Student: The target is the bacterial UPF0401 protein YkfF: MTQSVLLPPGPFTRRQAQAVTTTYSNITLEDDQGSHFRLVVRDTEGRMVWRAWNFEPDAGEGLNRYIRTSGIRTDTATR

The starting antibody Fv, numbered sequentially along each chain, is: VH: EVQLVQSGAEVKKPGESLRISCKGSGYNFTRGEIEWVRQMPGKGLEWMGDINTKYLPTNYSPSFQGHVTISADKSISTAYLQWSSLKASDTAMYYCARLYVTSNYYDQYWGQGTLVTVSS VL: DIVMTQTPLSLPVTPGEPASISCKSSQSLFDSKQGKNLVTWYLQKPGQSPQLLIYWATNRASGVPDRFSGSGSGTDFTLKISRVEAEDVGVYYCQNDLSLHPTFGQGTKLEIK

Folding the sequences together gives this model.
Amino acid sequence: MTQSVLLPPGPFTRRQAQAVTTTYSNITLEDDQGSHFRLVVRDTEGRMVWRAWNFEPDAGEGLNRYIRTSGIRTDTATR
Amino acid sequence: EVQLVQSGAEVKKPGESLRISCKGSGYNFTRGEIEWVRQMPGKGLEWMGDINTKYLPTNYSPSFQGHVTISADKSISTAYLQWSSLKASDTAMYYCARLYVTSNYYDQYWGQGTLVTVSS
Amino acid sequence: DIVMTQTPLSLPVTPGEPASISCKSSQSLFDSKQGKNLVTWYLQKPGQSPQLLIYWATNRASGVPDRFSGSGSGTDFTLKISRVEAEDVGVYYCQNDLSLHPTFGQGTKLEIK
């Protein structure tokens, strides 16, 4: 069983965000303004079910709940 | 002109503490991240960790987690790399680099390096 | 962690001749979200800091001469110098920019014969 790729409980770096968005097809980096950006979790119908900016005090904690329960792994077998 | 100026060379003994610095100028220091890279004598490059200089979260390589502390003081445009207790194996050149990446843009600048020598 | 394997490790060349450096990764470096191969190439000239040459596998950094080019996808990447000049001497590194903790290749030392 593959372990979840998670964020630190608070704010997070771009590399930490990239690790998540690379791993999970339903989590995207959006509204990128360089020093800040947000991660968005969507359901299978494309509806936004959660979001957080990389600077929010509880950003990773909130996102991690959805990563654990709702993250959909990206197929990365070959490119 | 973008510049990253690192603090001068250090000669230390095992067990001593050390903080080296990386001061950015010619750009908005809070835009992007500062990364630290180690190069042991005669060896290649090793990524140590980074810090978002606006909001200050850090990300460490497992090899360096718990051994070094990365921090920044944005009021003086300076990032730091710090050891509480140096080992002889910490003898190396240490570089900082500023990385600014968005979906459509990639920019990077390097400091001149700080040589740290740890010997008994 | 993703292992980056460079070949050759030593590359003696005659000025004016082409040079080619291979970098192979243990896993694909293609990020489908961005549509990019997250590979970065550096040159470290003797006694100097590393300098950025190529980002996202194929993009030349600002100020890098057009004799440098990057190519490849997935796990296989190449840096080419169409006509080597004396100032190109140094160690070339590829870097995995995909993973949480980026990793470098071992380096390729380019020397003038």

How does it sit?

Tutor: The structures and binding effects are all predictions, and may be mistaken. The Fv covers a target helix and nearby loops. Target Arg15 forms salt bridges with VH Glu35, VH Asp50 and VL Asp97, while VH Glu33 and Val101 hydrogen-bond with target Arg14. VL Leu98 and Leu100 lie along the helix, and VL Lys33 bonds to the target backbone at Thr21, Tyr24 and Ile27.

Student: Is the mutant with VH tyrosine 55 to isoleucine, VH threonine 58 to histidine and VL leucine 100 to alanine worth pursuing?

Tutor: Not for predicted binding, which is about unchanged, so the baseline stays. VH Ile55 trades target His36 for Asn54, VH His58 loses a backbone bond to target Gln16, and VL Ala100 no longer reaches target Ala19. New backbone bonds from VH Thr30 and Gly32 to target Ser35 may compensate.

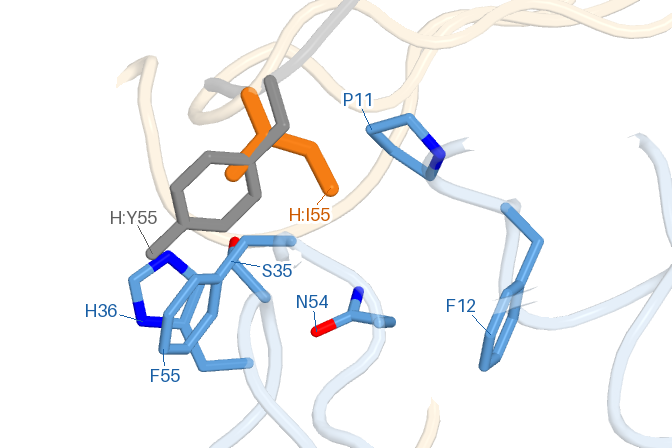
VH tyrosine 55 to isoleucine near target His36, Asn54 and Phe55, with the old side chain gray, the new orange and the target blue. Here and below, any dashes link polar atoms that lie close in one sampled model; the text goes by what most predictions agree on, which may be fewer bonds.

Student: Does VL threonine 58 to serine enhance affinity?

Tutor: No, predicted affinity is comparable, and the baseline stands. Neither side chain in this CDR-L2 position makes lasting contact with the target, so dropping a methyl group probably matters little.

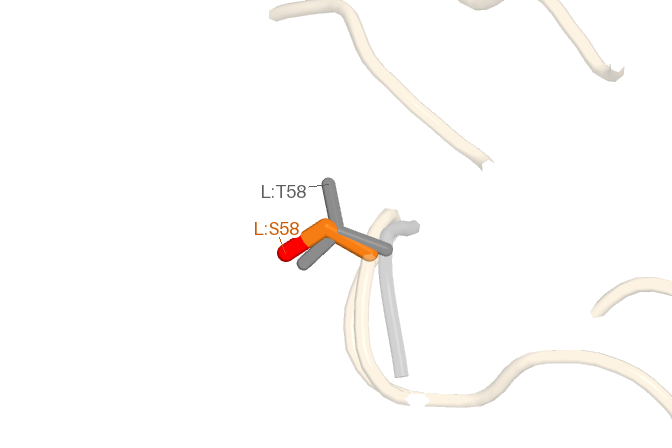
VL threonine 58 to serine, with no target residue close enough to draw.

Student: Does the mutant with VH asparagine 52 to lysine, VL serine 28 to threonine and VL leucine 98 to isoleucine outperform the baseline?

Tutor: No, it is predicted to underperform badly. In the baseline, VL Leu98 touches target Thr22 and bonds through its backbone to target Gln18, while the other two sites only graze the target. The mutant has no reliable placement, so its contacts cannot identify a culprit.

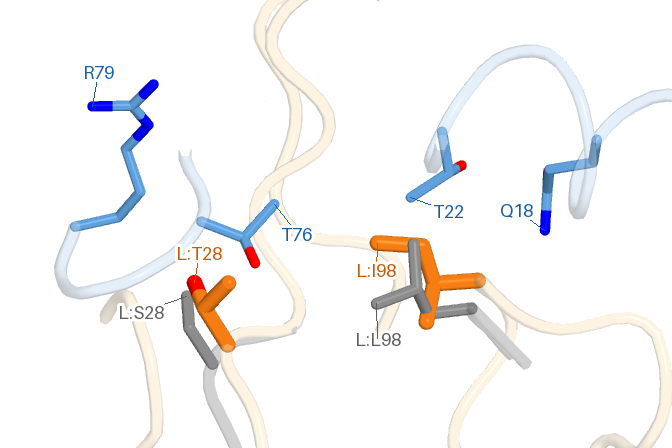
VL leucine 98 to isoleucine and serine 28 to threonine, overlaid on the earlier pose near target Gln18, Thr22 and Arg79.

Student: Judge VH arginine 31 to glutamate, lysine 54 to glutamate and threonine 102 to lysine together: does binding drop?

Tutor: No, predicted binding climbs, making this the baseline. VH Glu54 hydrogen-bonds to target Ser35, which the lysine merely touched. In CDR-H3, the longer Lys102 settles against target Gly34, while VH Glu31, like the arginine, only brushes Ser35. Either firmer contact could help, but neither is tested alone.

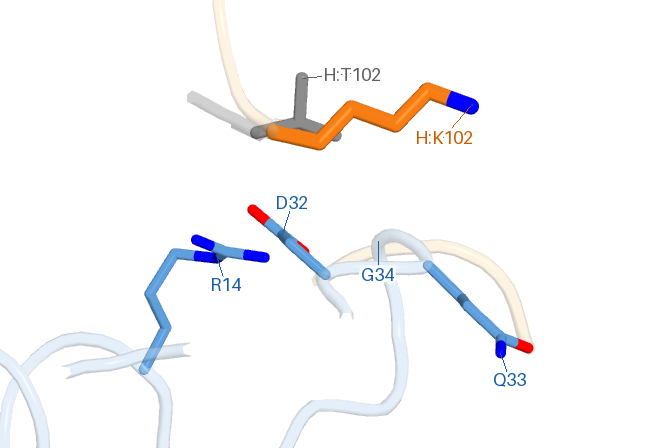
VH threonine 102 to lysine beside target Arg14, Asp32, Gln33 and Gly34.

Student: Are VH aspartate 50 to asparagine, VH tyrosine 105 to leucine and VL leucine 38 to tyrosine harmful or helpful as a set?

Tutor: Helpful, by prediction, and all three join the baseline. VL Tyr38 brings a broad ring against target Gln18, which leucine hardly reached. VH position 105 stays out of contact. VH Asn50 gives up a salt bridge to target Arg15, and three hydrogen bonds vanish elsewhere, but VH Glu33 and Tyr55 gain contact with target Thr13 and Pro11, respectively. Closer packing may outweigh those losses, especially as Arg15 keeps two acidic partners.

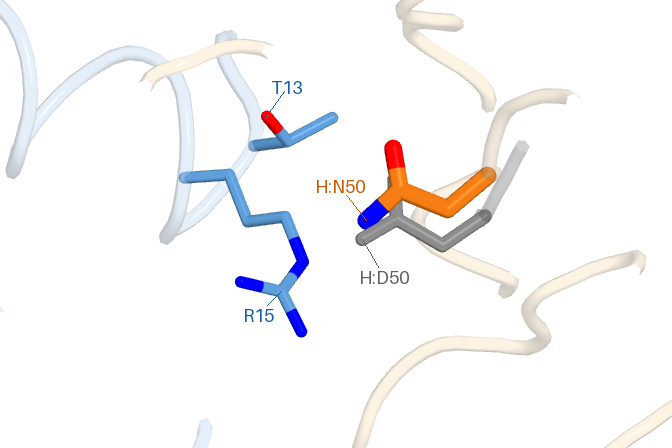
VH aspartate 50 to asparagine beside target Thr13 and Arg15.

Student: Tell me what VL leucine 98 to glutamine does to affinity.

Tutor: It lowers predicted affinity sharply. This CDR-L3 residue still touches target Thr22, but its backbone bond to target Gln18 disappears. Leucine's particular shape and nonpolar surface may seat the loop so that the bond can form.

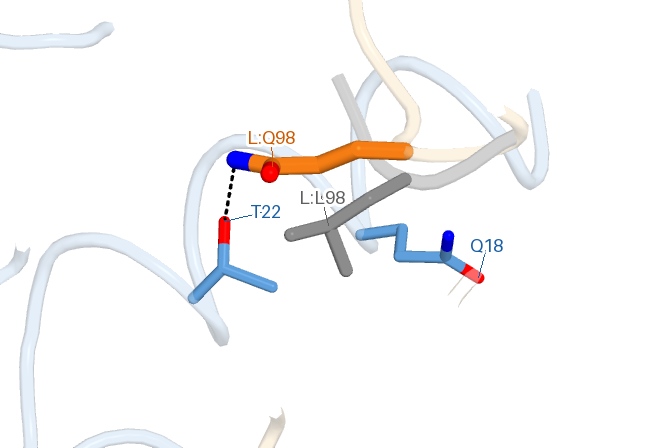
VL leucine 98 to glutamine beside target Gln18 and Thr22.

Student: Is the mutant with VH asparagine 50 to histidine, VH lysine 102 to histidine and VL leucine 100 to glutamate worth pursuing?

Tutor: No, it is predicted to bind far worse. Both histidines add hydrogen bonds, VH His50 to target Thr13 and VH His102 to the backbone of target Asp32. However, VL Glu100 loses target Ala19, VH Thr58 loses its bond to target Gln16, and the recently gained VH Glu33 and Tyr55 contacts go. A charge beside nonpolar Ala19 may be costly, though that is not isolated.

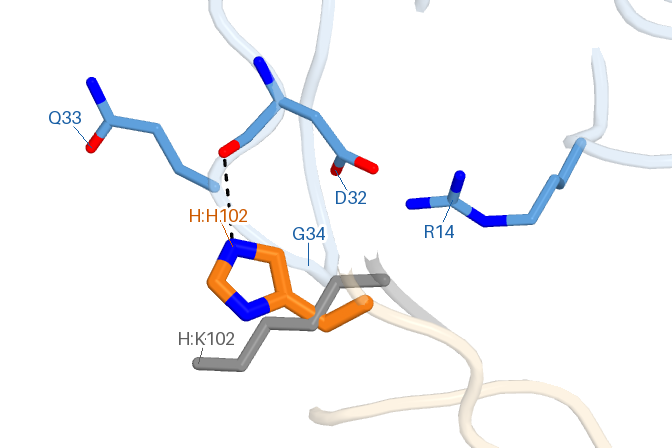
VH lysine 102 to histidine near target Asp32, Gln33 and Gly34.

Student: Do VH glutamate 35 to lysine, VH valine 101 to leucine and VL leucine 98 to tyrosine together enhance affinity?

Tutor: No, predicted affinity is diminished, and the Fv binds in another pose. VH Lys35 loses the salt bridge to target Arg15, which its positive charge would be expected to repel. VH Leu101 moves from target Arg14 to Gln33, and VL Tyr98 leaves target Gln18 and Thr22 for Arg14 and Ser35. Any of the three could drive the move.

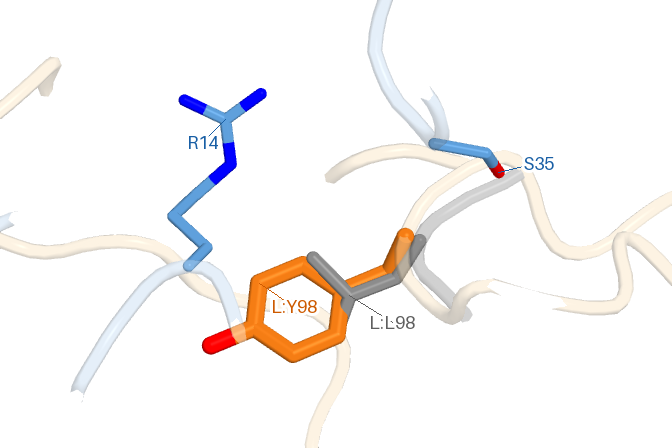
VL leucine 98 to tyrosine near target Arg14 and Ser35, with the old binder overlaid on the new pose.

Student: Is it fair to say VH asparagine 52 to alanine outperforms the baseline?

Tutor: Yes, it does in the prediction, and it becomes the baseline. The asparagine only skims target Thr13 and Asn54, and alanine skims just Thr13. Nearby, VH Gly32 gains a backbone bond to target Ser35, and VH Glu54 nestles against target His36, although VH Tyr55 loses its bond to that histidine. A smaller side chain may let the neighboring loops settle.

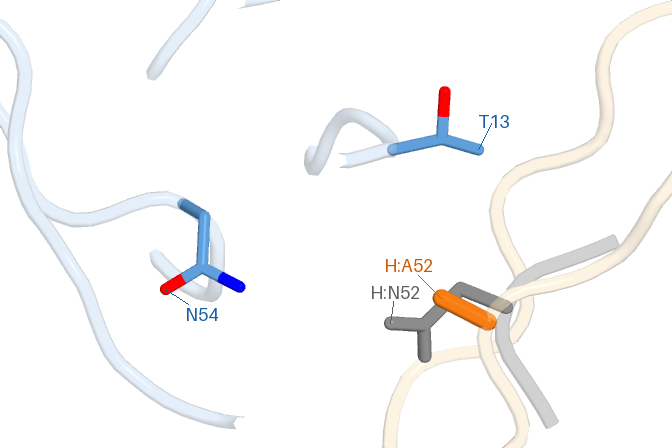
VH asparagine 52 to alanine near target Thr13 and Asn54.

Student: Judge VH serine 103 to alanine: does binding drop?

Tutor: No, predicted binding holds steady, and serine stays. In this baseline it only brushes target Asp32, as alanine does, so its hydroxyl seems dispensable.

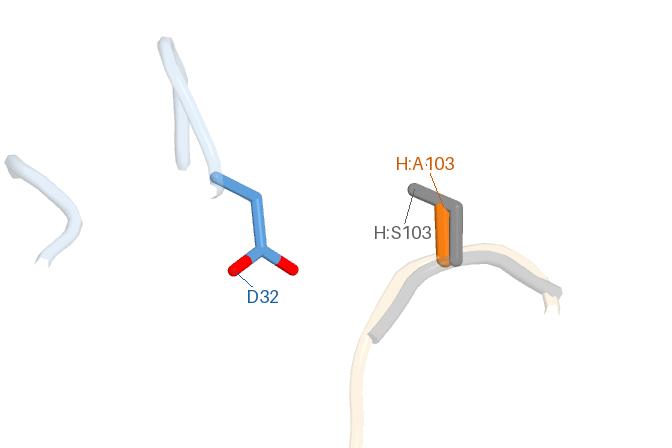
VH serine 103 to alanine near target Asp32.

Student: Is combining VH threonine 30 to glutamine, VH glutamate 54 to leucine and VL leucine 100 to tryptophan harmful or helpful?

Tutor: Very harmful, according to the prediction. VH Gln30 gains a backbone bond to target Ser35, and VL Trp100 extends beyond target Gln16 and Ala19 to Val5, Leu6 and Pro8. But VH Leu54 cannot keep glutamate's hydrogen bond to target His36, and VL Lys33 loses target Thr28. The lost bond or tryptophan's bulk may be responsible; touching more of the target is no guarantee.

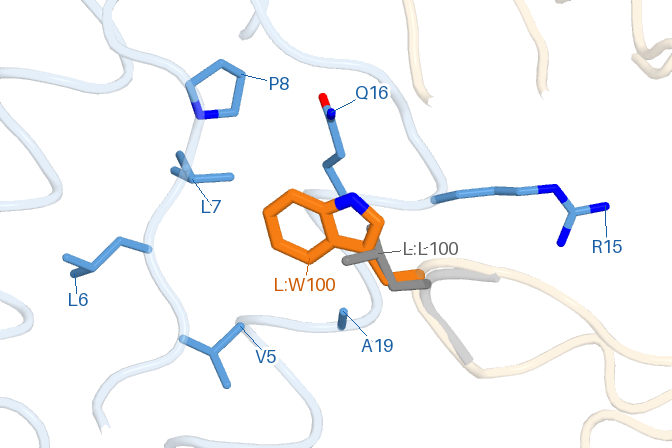
VL leucine 100 to tryptophan among target Val5, Leu6, Pro8, Gln16 and Ala19.

Student: Tell me what VH glutamate 54 to glutamine, VL aspartate 31 to serine and VL proline 102 to tyrosine do to affinity.

Tutor: They greatly lower predicted affinity. In the baseline, VH Glu54 bonds to target His36, VL Asp31 grazes target Thr22, and VL Pro102 rests against target Arg15. Tyrosine might crowd that arginine, but the mutant's pose is too uncertain to tell.

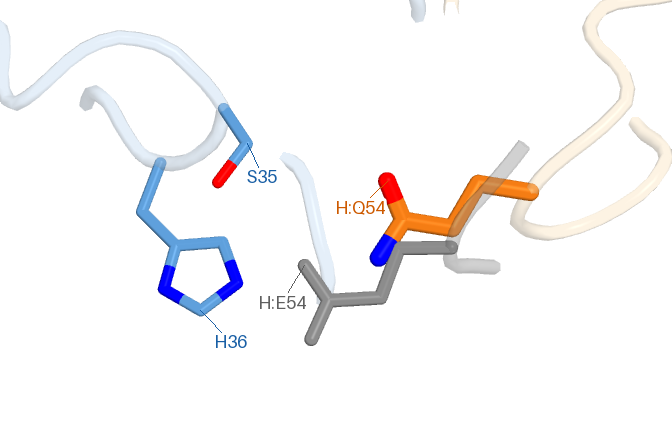
VH glutamate 54 to glutamine near target Ser35 and His36.

Student: Is the mutant with VH glutamate 33 to aspartate, VH tyrosine 100 to phenylalanine and VL leucine 98 to glutamate worth pursuing?

Tutor: No, modelled binding is much weaker, and the pose shifts. VH Asp33 loses target Thr13 and the Arg14 backbone, perhaps because it is shorter. VH Phe100 slips off target Gly34, and VL Glu98 loses target Gln18 and Thr22. With several anchors gone together, blame cannot be apportioned.

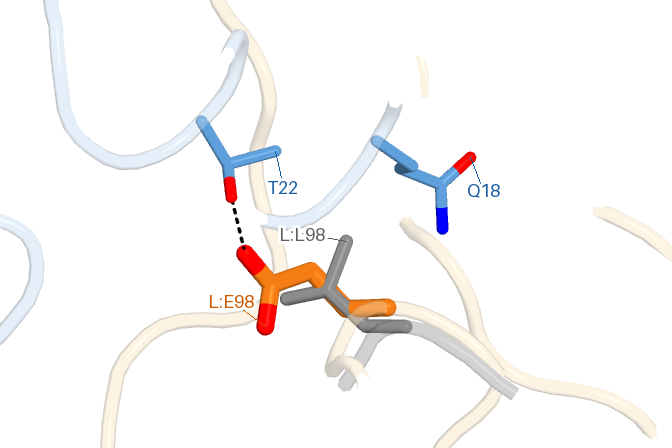
VL leucine 98 to glutamate near target Gln18 and Thr22.

Student: On the current baseline, does VL threonine 58 to serine enhance affinity?

Tutor: No, the prediction is again comparable, and threonine stays. Neither residue engages the target here either.

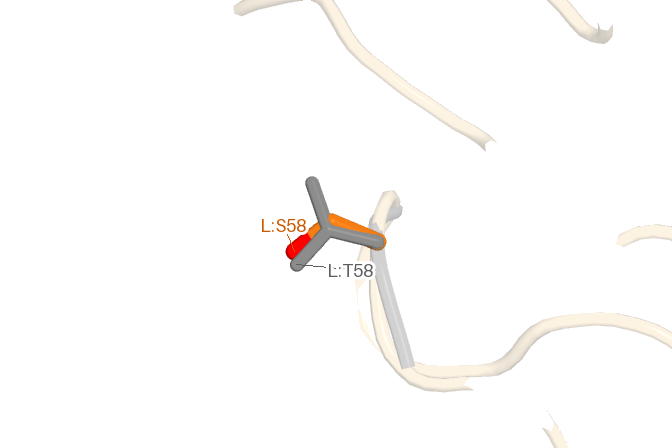
VL threonine 58 to serine, with no target residue within drawing range.

Student: Does VH glutamate 33 to asparagine outperform the baseline?

Tutor: No, it is predicted to underperform. Glutamate lies against target Thr13 and bonds to the Arg14 backbone; asparagine instead meets target Gln33 and Trp53 in a different pose. This single substitution suggests that glutamate's reach, charge or both help hold the Fv in place.

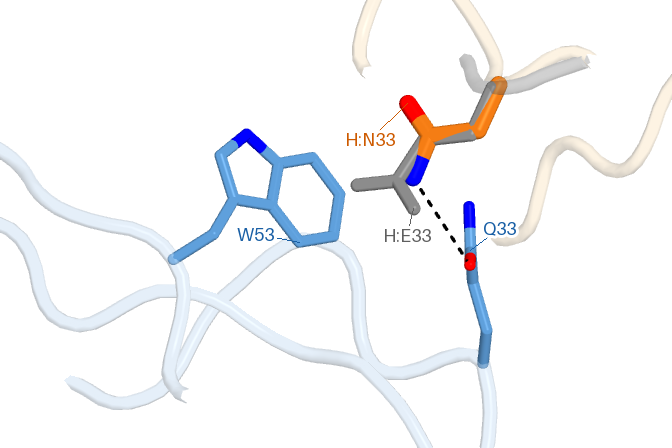
VH glutamate 33 to asparagine near target Gln33 and Trp53, with the old binder overlaid on the new pose.

Student: Judge VH leucine 99 to isoleucine, VH tyrosine 100 to histidine and VL leucine 98 to proline together: does binding drop?

Tutor: Yes, predicted binding drops. VH position 99 grazes target Arg15 either way, but VH His100 loses target Gly34. VL Pro98 still touches target Gln18, yet loses the backbone bond to it and the contact with target Thr22. VH Val101 also loses its bond to target Arg14. A new backbone bond from VL Ser99 to Arg15 apparently falls short of compensating.

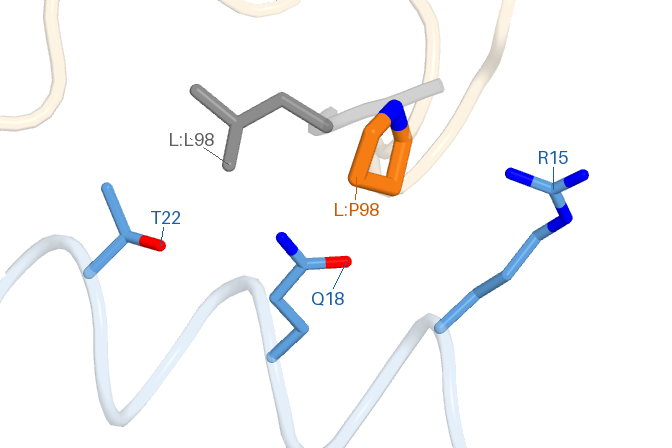
VL leucine 98 to proline near target Arg15, Gln18 and Thr22.

Student: Which design is best overall?

Tutor: The baseline reached with VH Ala52, predicted to bind far better than the start, in a confidently modelled pose. It also carries VH Glu31, Asn50, Glu54, Lys102 and Leu105, and VL Tyr38: VH: EVQLVQSGAEVKKPGESLRISCKGSGYNFTEGEIEWVRQMPGKGLEWMGNIATEYLPTNYSPSFQGHVTISADKSISTAYLQWSSLKASDTAMYYCARLYVKSNLYDQYWGQGTLVTVSS VL: DIVMTQTPLSLPVTPGEPASISCKSSQSLFDSKQGKNYVTWYLQKPGQSPQLLIYWATNRASGVPDRFSGSGSGTDFTLKISRVEAEDVGVYYCQNDLSLHPTFGQGTKLEIK

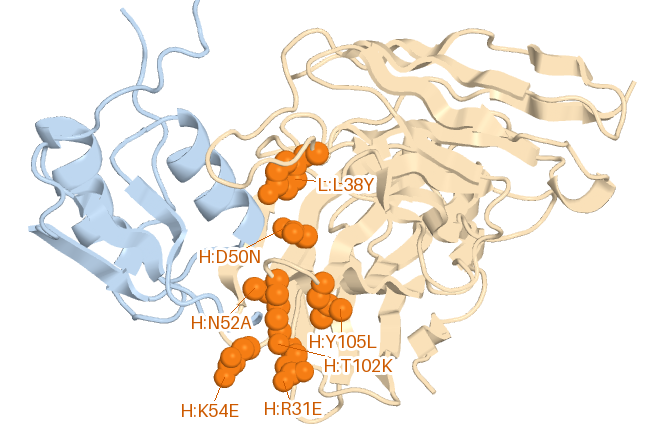
The final complex, with the target pale blue, the binder pale orange and side chains that differ from the start as orange spheres.

Student: What does this target want from a binder?

Tutor: The predictions favor acids at VH 35 and VL 97 around target Arg15, with VL Pro102 alongside; a third acid at VH 50 appears unnecessary. Single substitutions support glutamate at VH 33 for the target Arg14 backbone, leucine at VL 98 against target Gln18 and Thr22, and a small alanine at VH 52.

With less direct evidence, they favor VH Glu54 at target His36, VH Tyr100 and Lys102 at target Gly34, VL Tyr38 at target Gln18, and a modest nonpolar residue at VL 100. VH Val101 and VL Lys33 keep their hydrogen bonds to the target in the best design.

They argue against shortening VH Glu33, replacing VL Leu98, or putting a positive charge or extra bulk beside target Arg15. Charge or bulk at VL 100 is also suspect, although those last warnings rest on combined substitutions.